Interviewer: The target is a bacterial DUF721 domain-containing protein: MKHIKEAVETFIKKARIGERQEERFIADNWEKIVGSKAGSMTKPFKFKDGKLFVSVENSVAMGEAVYVKKAMIESINRAFKEKKVKEIIMRIEQ

The starting binder is a nanobody, numbered sequentially along its chain: DVQLVESGGGLVQPGGSLRLSCAASESVISSDIMAWYRQGPGEQRELVAVIFVNGITNYADSVKGRFTISRDNAKNMVYLLMSNLRPEDTAVYYCNRIMGGPWGQGTQVTVSS

The two are predicted to dock like this:
């Protein structure tokens, strides 16, 4: 029992380290993924449990971002070559 | 700001095909998400097709299976191939970068017998 609990806790910590690396990768490559203009209007700020959190500058940009959300997920996951991002959650900045 | 020039519109019969072209004044086509929009009489402008930097595309349900967006990075051009056109596809068509700035003049597509 004790050894199994320790193995599970170690696995959980390694999974968190992986999420921070994936979050950093998305942030570092954001402009390459979404392009220069959309990159200036949006910012990824958190990735946890398959959810990518993105701030959007204003309501007009939000309307377009929502429309392309599915294609954005596909584009990010292609860069990972696996299904890392399951959902994008968008918030207007402020 | 980037200037975008749409062309290739015209009058076509229902069921016909048409290819629209979008030229940019700067080399932005390869490095931005590009999109086609349309605005029918008395309607708001709507997004109909998008192409991501990595080539992933998405379409409005009303045009899916009939329209194809593509990009030629060497020519700095974006295209919209429209097939099986319907009267409700009648609109002024615009291209832009997603979240982009000024709109071009657009190109008129009229589907009528």

Where do they meet?

Designer: On a mostly helical surface, spanning target residues Lys32 to Thr42 and Ala61 to Arg78. All three binder CDR loops and some framework residues take part. The structures and binding effects here are computed, and none is measured. Each variant is compared with the parent, the best design so far.

Interviewer: What does Y59L, in CDR2, do?

Designer: It is expected to leave affinity about the same. Tyr59 has no steady contact and leucine only grazes target Tyr67, so the position seems peripheral. The parent stays.

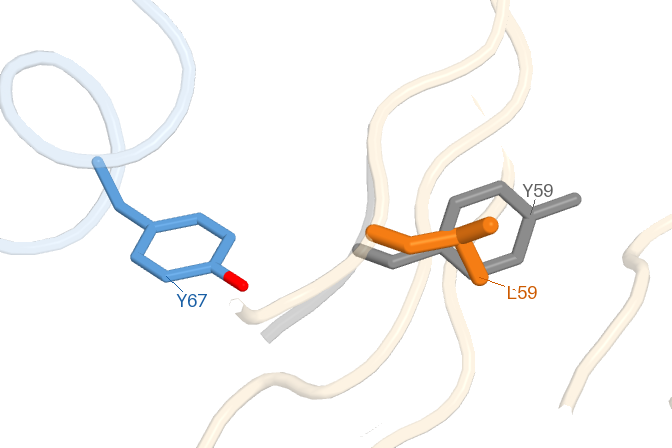
Y59L near target Tyr67, with the old side chain gray, the new one orange and target residues blue. Throughout, dashed lines are the polar contacts of just the one model drawn; the description keeps to bonds found in a majority of the models.

Interviewer: And S31L, D32N, V53L and M99V together?

Designer: They are predicted to destabilize the complex greatly. In the parent, Ser31 and Asp32 hydrogen-bond to the backbone around target Ser36, Val53 skims the surface, and Met99 packs against five target residues. The variant has no reliable placement, so no single swap can be blamed.

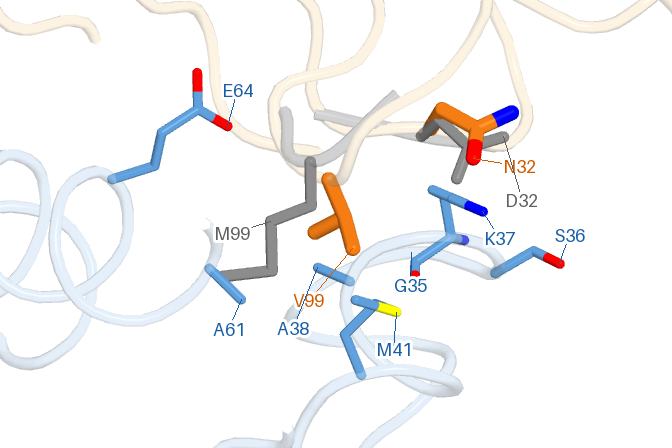
M99V and D32N laid onto the parent's pose, by target Gly35 to Ala38, Met41, Ala61 and Glu64.

Interviewer: How about S31A, D32G, I56L and Y59V?

Designer: This set is expected to reduce affinity sharply. Glycine removes Asp32's bonding side chain, and leucine reshapes position 56, which rests on target Ala71, Glu74, Ser75 and Arg78. Either could matter, but the binding geometry is too uncertain to tell.

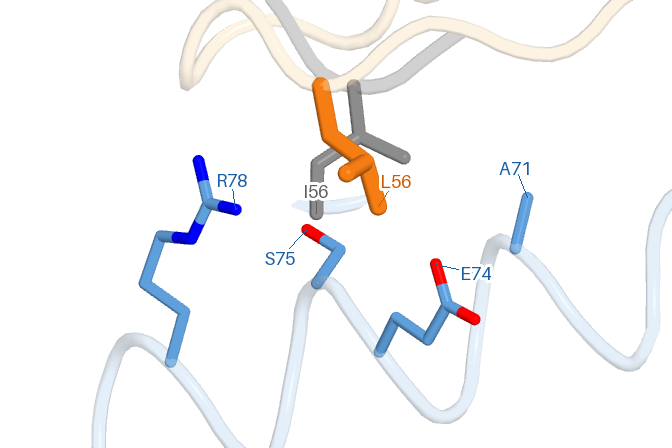
I56L beside target Ala71, Glu74, Ser75 and Arg78.

Interviewer: What about D32S alone, in CDR1?

Designer: It is predicted to destabilize the complex. Aspartate hydrogen-bonds to the backbone of target Ser36 and Lys37, whereas serine merely brushes Gly35. It is probably too short to make those bonds.

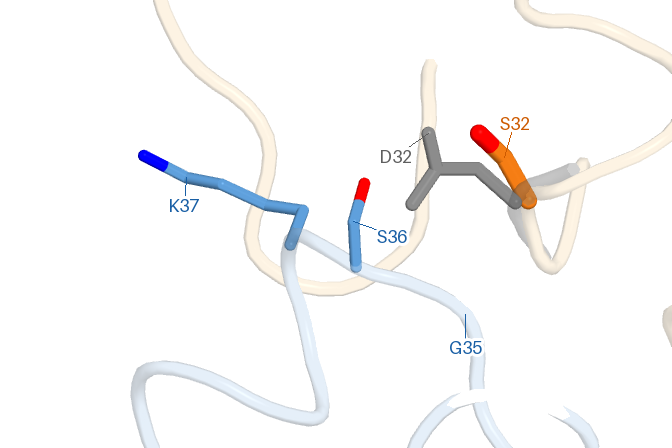
D32S beside target Gly35, Ser36 and Lys37.

Interviewer: And I56S, in CDR2?

Designer: That is expected to reduce affinity greatly. Isoleucine covers four residues of a target helix, while serine hardly reaches Arg78. Binder Asp32 also stops packing on target Ser36. A small polar group likely leaves too much of the helix uncovered.

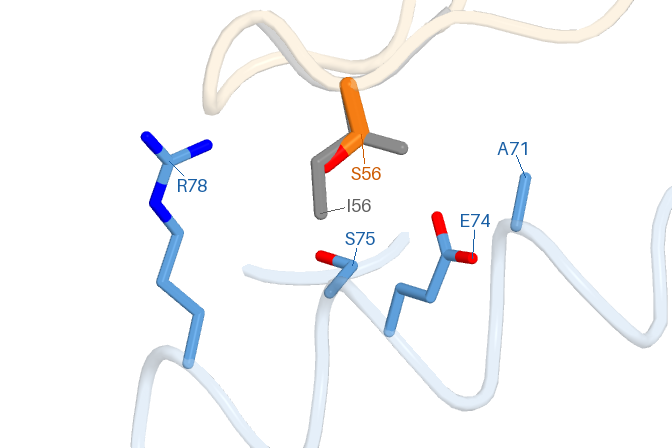
I56S facing target Ala71, Glu74, Ser75 and Arg78.

Interviewer: What happens with G100A, in CDR3?

Designer: Predicted affinity hardly moves. The added methyl turns a glancing touch on target Lys37 into packing, and binder Ile98 settles against target Glu64 and Val68. These extra contacts bring no clear benefit, so the parent stays.

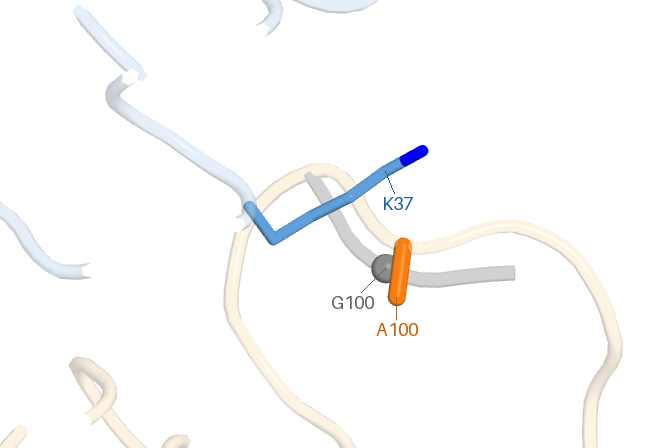
G100A next to target Lys37.

Interviewer: And V50P, in CDR2?

Designer: The complex is predicted to be about as stable as before. Proline, also compact and nonpolar, packs on target Val68 as valine does, though binder Asn54 loses its packing on target Ser75. Valine is retained.

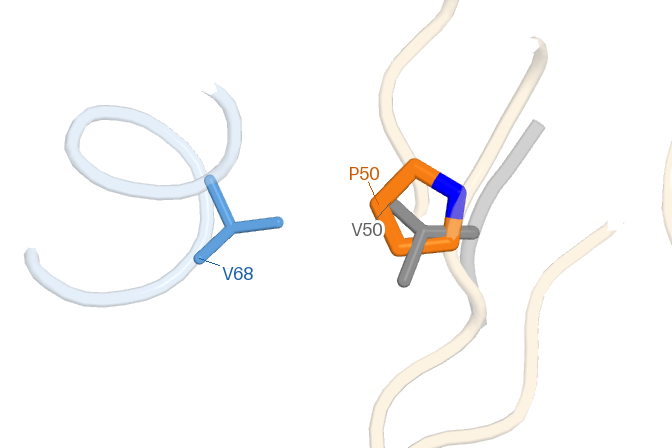
V50P against target Val68.

Interviewer: What comes of D32Q, I56S, Y59K and R97D?

Designer: Together they are predicted to destabilize the complex severely. No dependable arrangement emerges, so the new contacts are unknown. I56S is costly by itself and might suffice, but the variant also lengthens residue 32 and reverses the charge of Arg97, which packs on target Lys37.

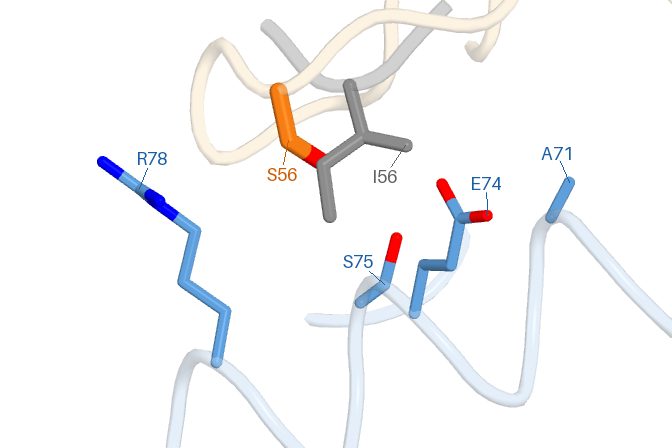
I56S with target Ala71, Glu74, Ser75 and Arg78.

Interviewer: And I56K?

Designer: Expected affinity is greatly reduced. Of isoleucine's four partners, lysine keeps only target Arg78. Binder Val50 and Phe52 lose target Val68, Phe52 also loses Met72, and binder Arg97 sits close to the like charge of target Lys37. A long, charged chain here appears to unsettle the neighboring hydrophobic packing.

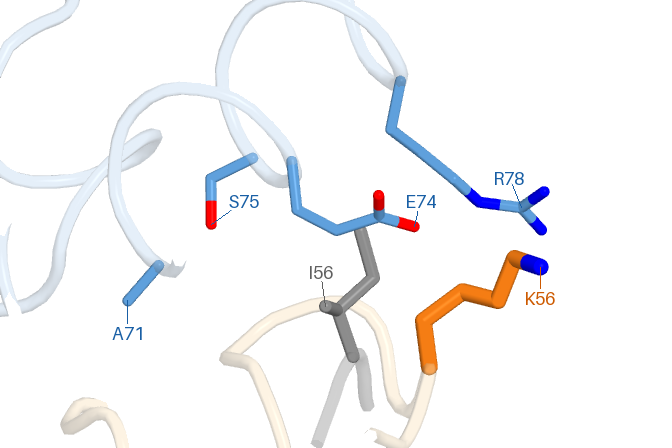
I56K beside target Ala71, Glu74, Ser75 and Arg78.

Interviewer: What about I56V?

Designer: It is predicted to stabilize the complex, and becomes the parent. Valine gives up target Arg78 but keeps Ala71, Glu74 and Ser75. Binder Asp32 trades packing on target Ser36 for another hydrogen bond to it, and binder Asn54 gains one to the target Ser75 backbone. Keeping isoleucine's branched shape with one carbon fewer may let the loops seat better.

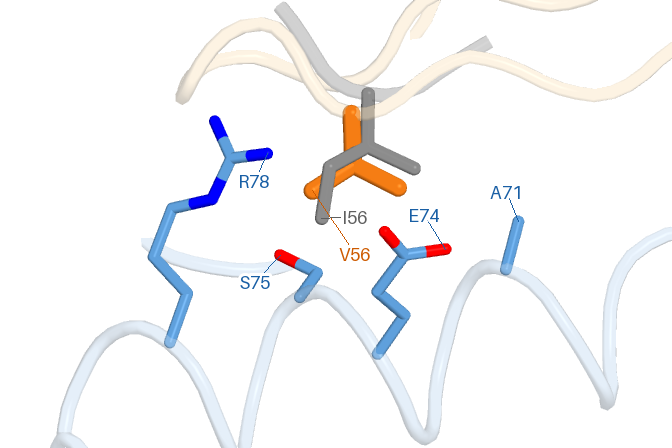
I56V facing target Ala71, Glu74, Ser75 and Arg78.

Interviewer: On that parent, what does D32N do?

Designer: Affinity is expected to stay much the same. Asparagine loses packing on target Gly35 but preserves the hydrogen bonds to Ser36 and Lys37. Set against serine's result, this suggests that reach and hydrogen bonding matter more than charge. The parent keeps aspartate.

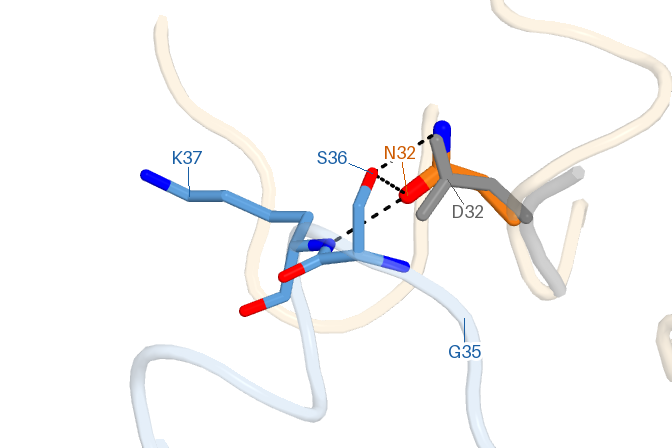
D32N beside target Gly35, Ser36 and Lys37.

Interviewer: And V53S, in CDR2?

Designer: It is predicted to leave stability essentially unchanged. Valine skims target Lys32, Ile33 and Gly35, while serine hydrogen-bonds to the Lys32 backbone. That bond may only repay the cost of shedding water, and the swap is not kept.

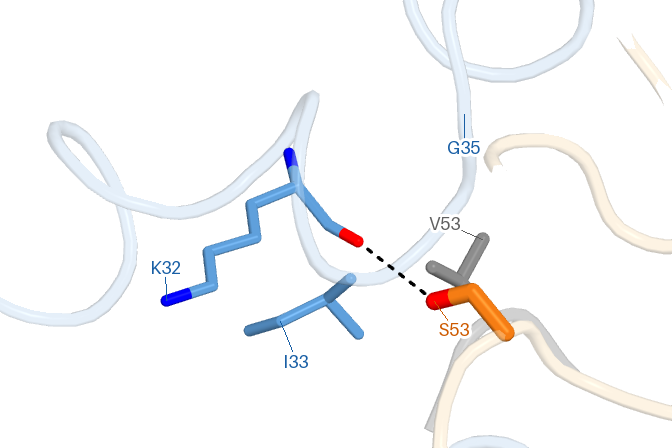
V53S near target Lys32, Ile33 and Gly35.

Interviewer: How does M99N, in CDR3, fare?

Designer: It is expected to reduce affinity steeply. Methionine fills the space among target Ala38, Met41, Thr42, Ala61 and Ala65. Asparagine keeps the backbone hydrogen bond to target Glu64, but packs only on Met41 and Ala61. It seems too short and polar for this largely hydrophobic pocket.

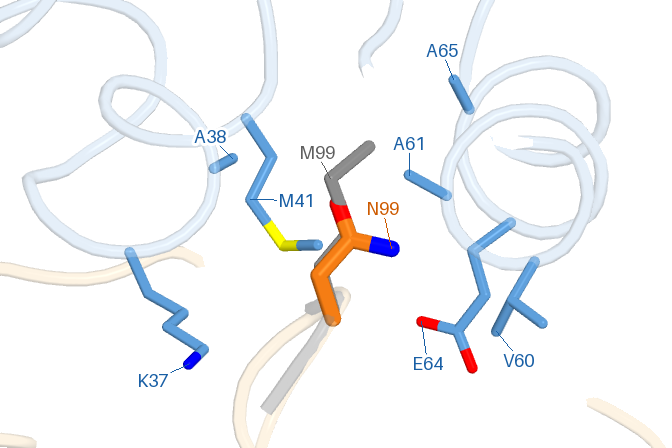
M99N among target Lys37, Ala38, Met41, Val60, Ala61, Glu64 and Ala65.

Interviewer: And S31A, F52L, G55A and R97K together?

Designer: The prediction is a strongly destabilized complex. Phe52 spans target Val68, Ala71, Met72 and Ser75, but leucine reaches only Ala71. Ala55 loses glycine's faint touch on target Arg78, and Lys97 only grazes target Lys37 and Glu64. Ala31 gains a backbone bond to target Ser36, yet both hydrogen bonds that came with I56V disappear. Losing the aromatic ring is a plausible cause, though no variant isolates it.

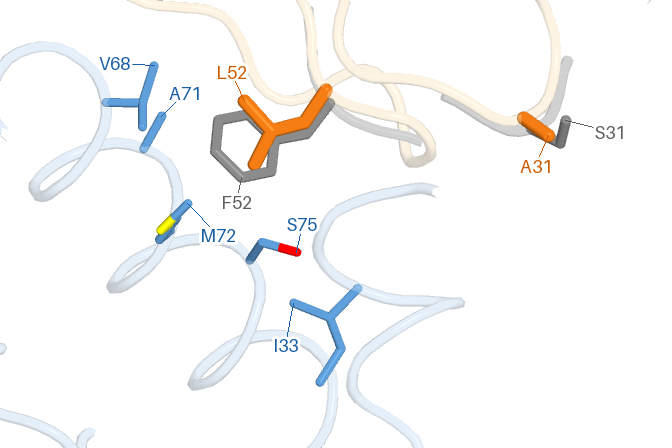
F52L and S31A, with target Ile33, Val68, Ala71, Met72 and Ser75.

Interviewer: What about V56L?

Designer: It is expected to reduce affinity by a wide margin. Leucine keeps valine's partners and adds target Arg78, while binder Asn58 gains target Ala71. However, the two hydrogen bonds gained with I56V are lost, as is binder Tyr37's packing on target Glu64. Leucine branches farther from the backbone than valine or isoleucine, which may shift the binder's seating.

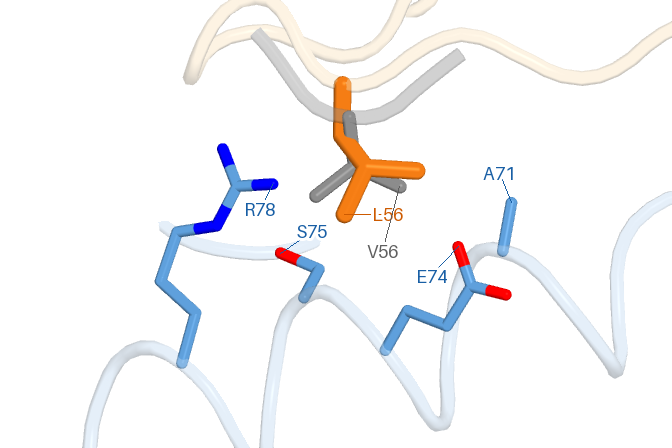
V56L against target Ala71, Glu74, Ser75 and Arg78.

Interviewer: And I98L, in CDR3?

Designer: This swap is expected to enhance affinity, and it is carried forward. Isoleucine only brushes the target, whereas leucine packs on target Glu64 and Val68. Binder Asn58 also gains a hydrogen bond to the target Tyr67 backbone. Here the more distant branch probably fits the helix better, although similar packing with G100A brings no predicted gain.

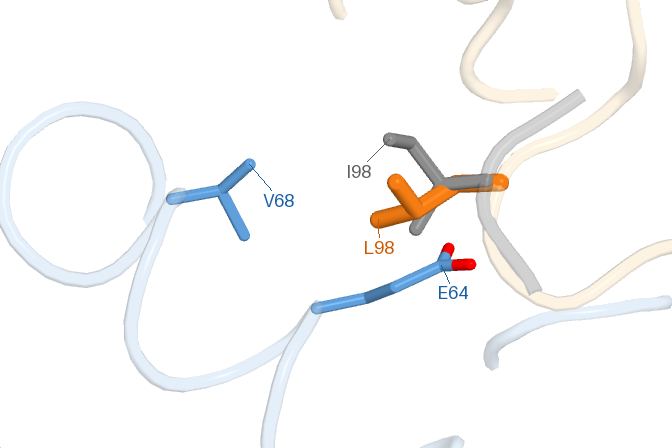
I98L beside target Glu64 and Val68.

Interviewer: What do S31I, D32N, I33T and V53P do?

Designer: As a group they are predicted to stabilize the complex, and all are kept. Ile31 replaces serine's light touch with packing and a backbone bond to target Ser36. Asn32 leaves target Gly35 but retains the bonds to the Ser36 and Lys37 backbone. Thr33 hydrogen-bonds to the backbone of target Val34, whose packing partner was binder Ile33. Pro53 now packs on target Val34 and Gly35, and binder Phe52 also reaches Val34. The loops seem to fit this stretch more closely, but the credit is shared.

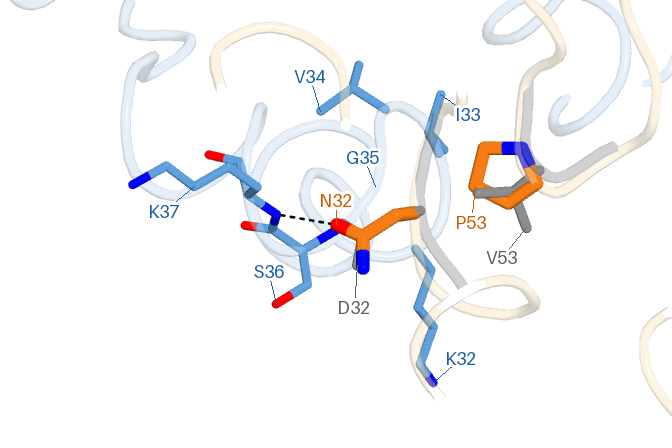
D32N and V53P along target residues Lys32 to Lys37.

Interviewer: Which design is best overall?

Designer: That one, carrying S31I, D32N, I33T, V53P, I56V and I98L: DVQLVESGGGLVQPGGSLRLSCAASESVISINTMAWYRQGPGEQRELVAVIFPNGVTNYADSVKGRFTISRDNAKNMVYLLMSNLRPEDTAVYYCNRLMGGPWGQGTQVTVSS

Its interface is modelled with confidence, and its predicted affinity is far above the starting binder's.

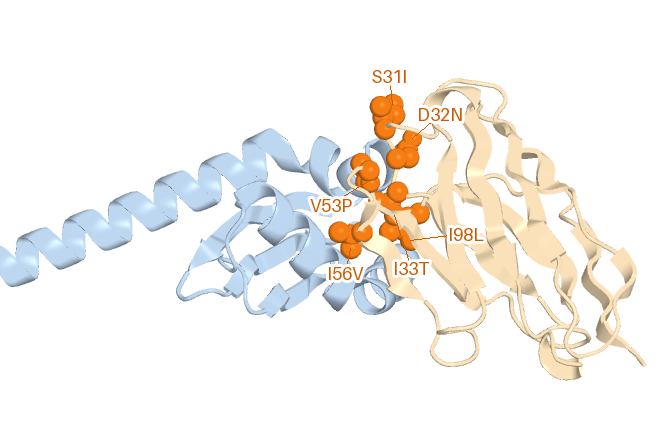
The final complex, with the target pale blue, the binder pale orange and the changed side chains as orange spheres.

Interviewer: So what does this target want from a binder?

Designer: The predictions favor well-fitted nonpolar side chains on its helices. That means methionine at binder position 99 for the pocket around target Met41, and leucine at 98 against target Glu64 and Val68. Position 56, over target Ala71 to Ser75, prefers a hydrophobic residue branched next to the backbone, valine most of all. Phe52's broad coverage looks worth keeping, though it is only changed in combination.

They also favor hydrogen bonds around that packing: aspartate or asparagine at binder position 32 for the target Ser36 and Lys37 backbone, with binder Asn54 and Tyr37 bonding to target Ser75 and Glu64 respectively. Ile31, Thr33 and Pro53 are supported as a set with Asn32, while binder positions 50, 59 and 100 tolerate the single swaps tried.

They argue against serine at 32, asparagine at 99, and serine, lysine or leucine at 56. An added contact is no guarantee of higher predicted affinity, especially when it costs hydrogen bonds elsewhere.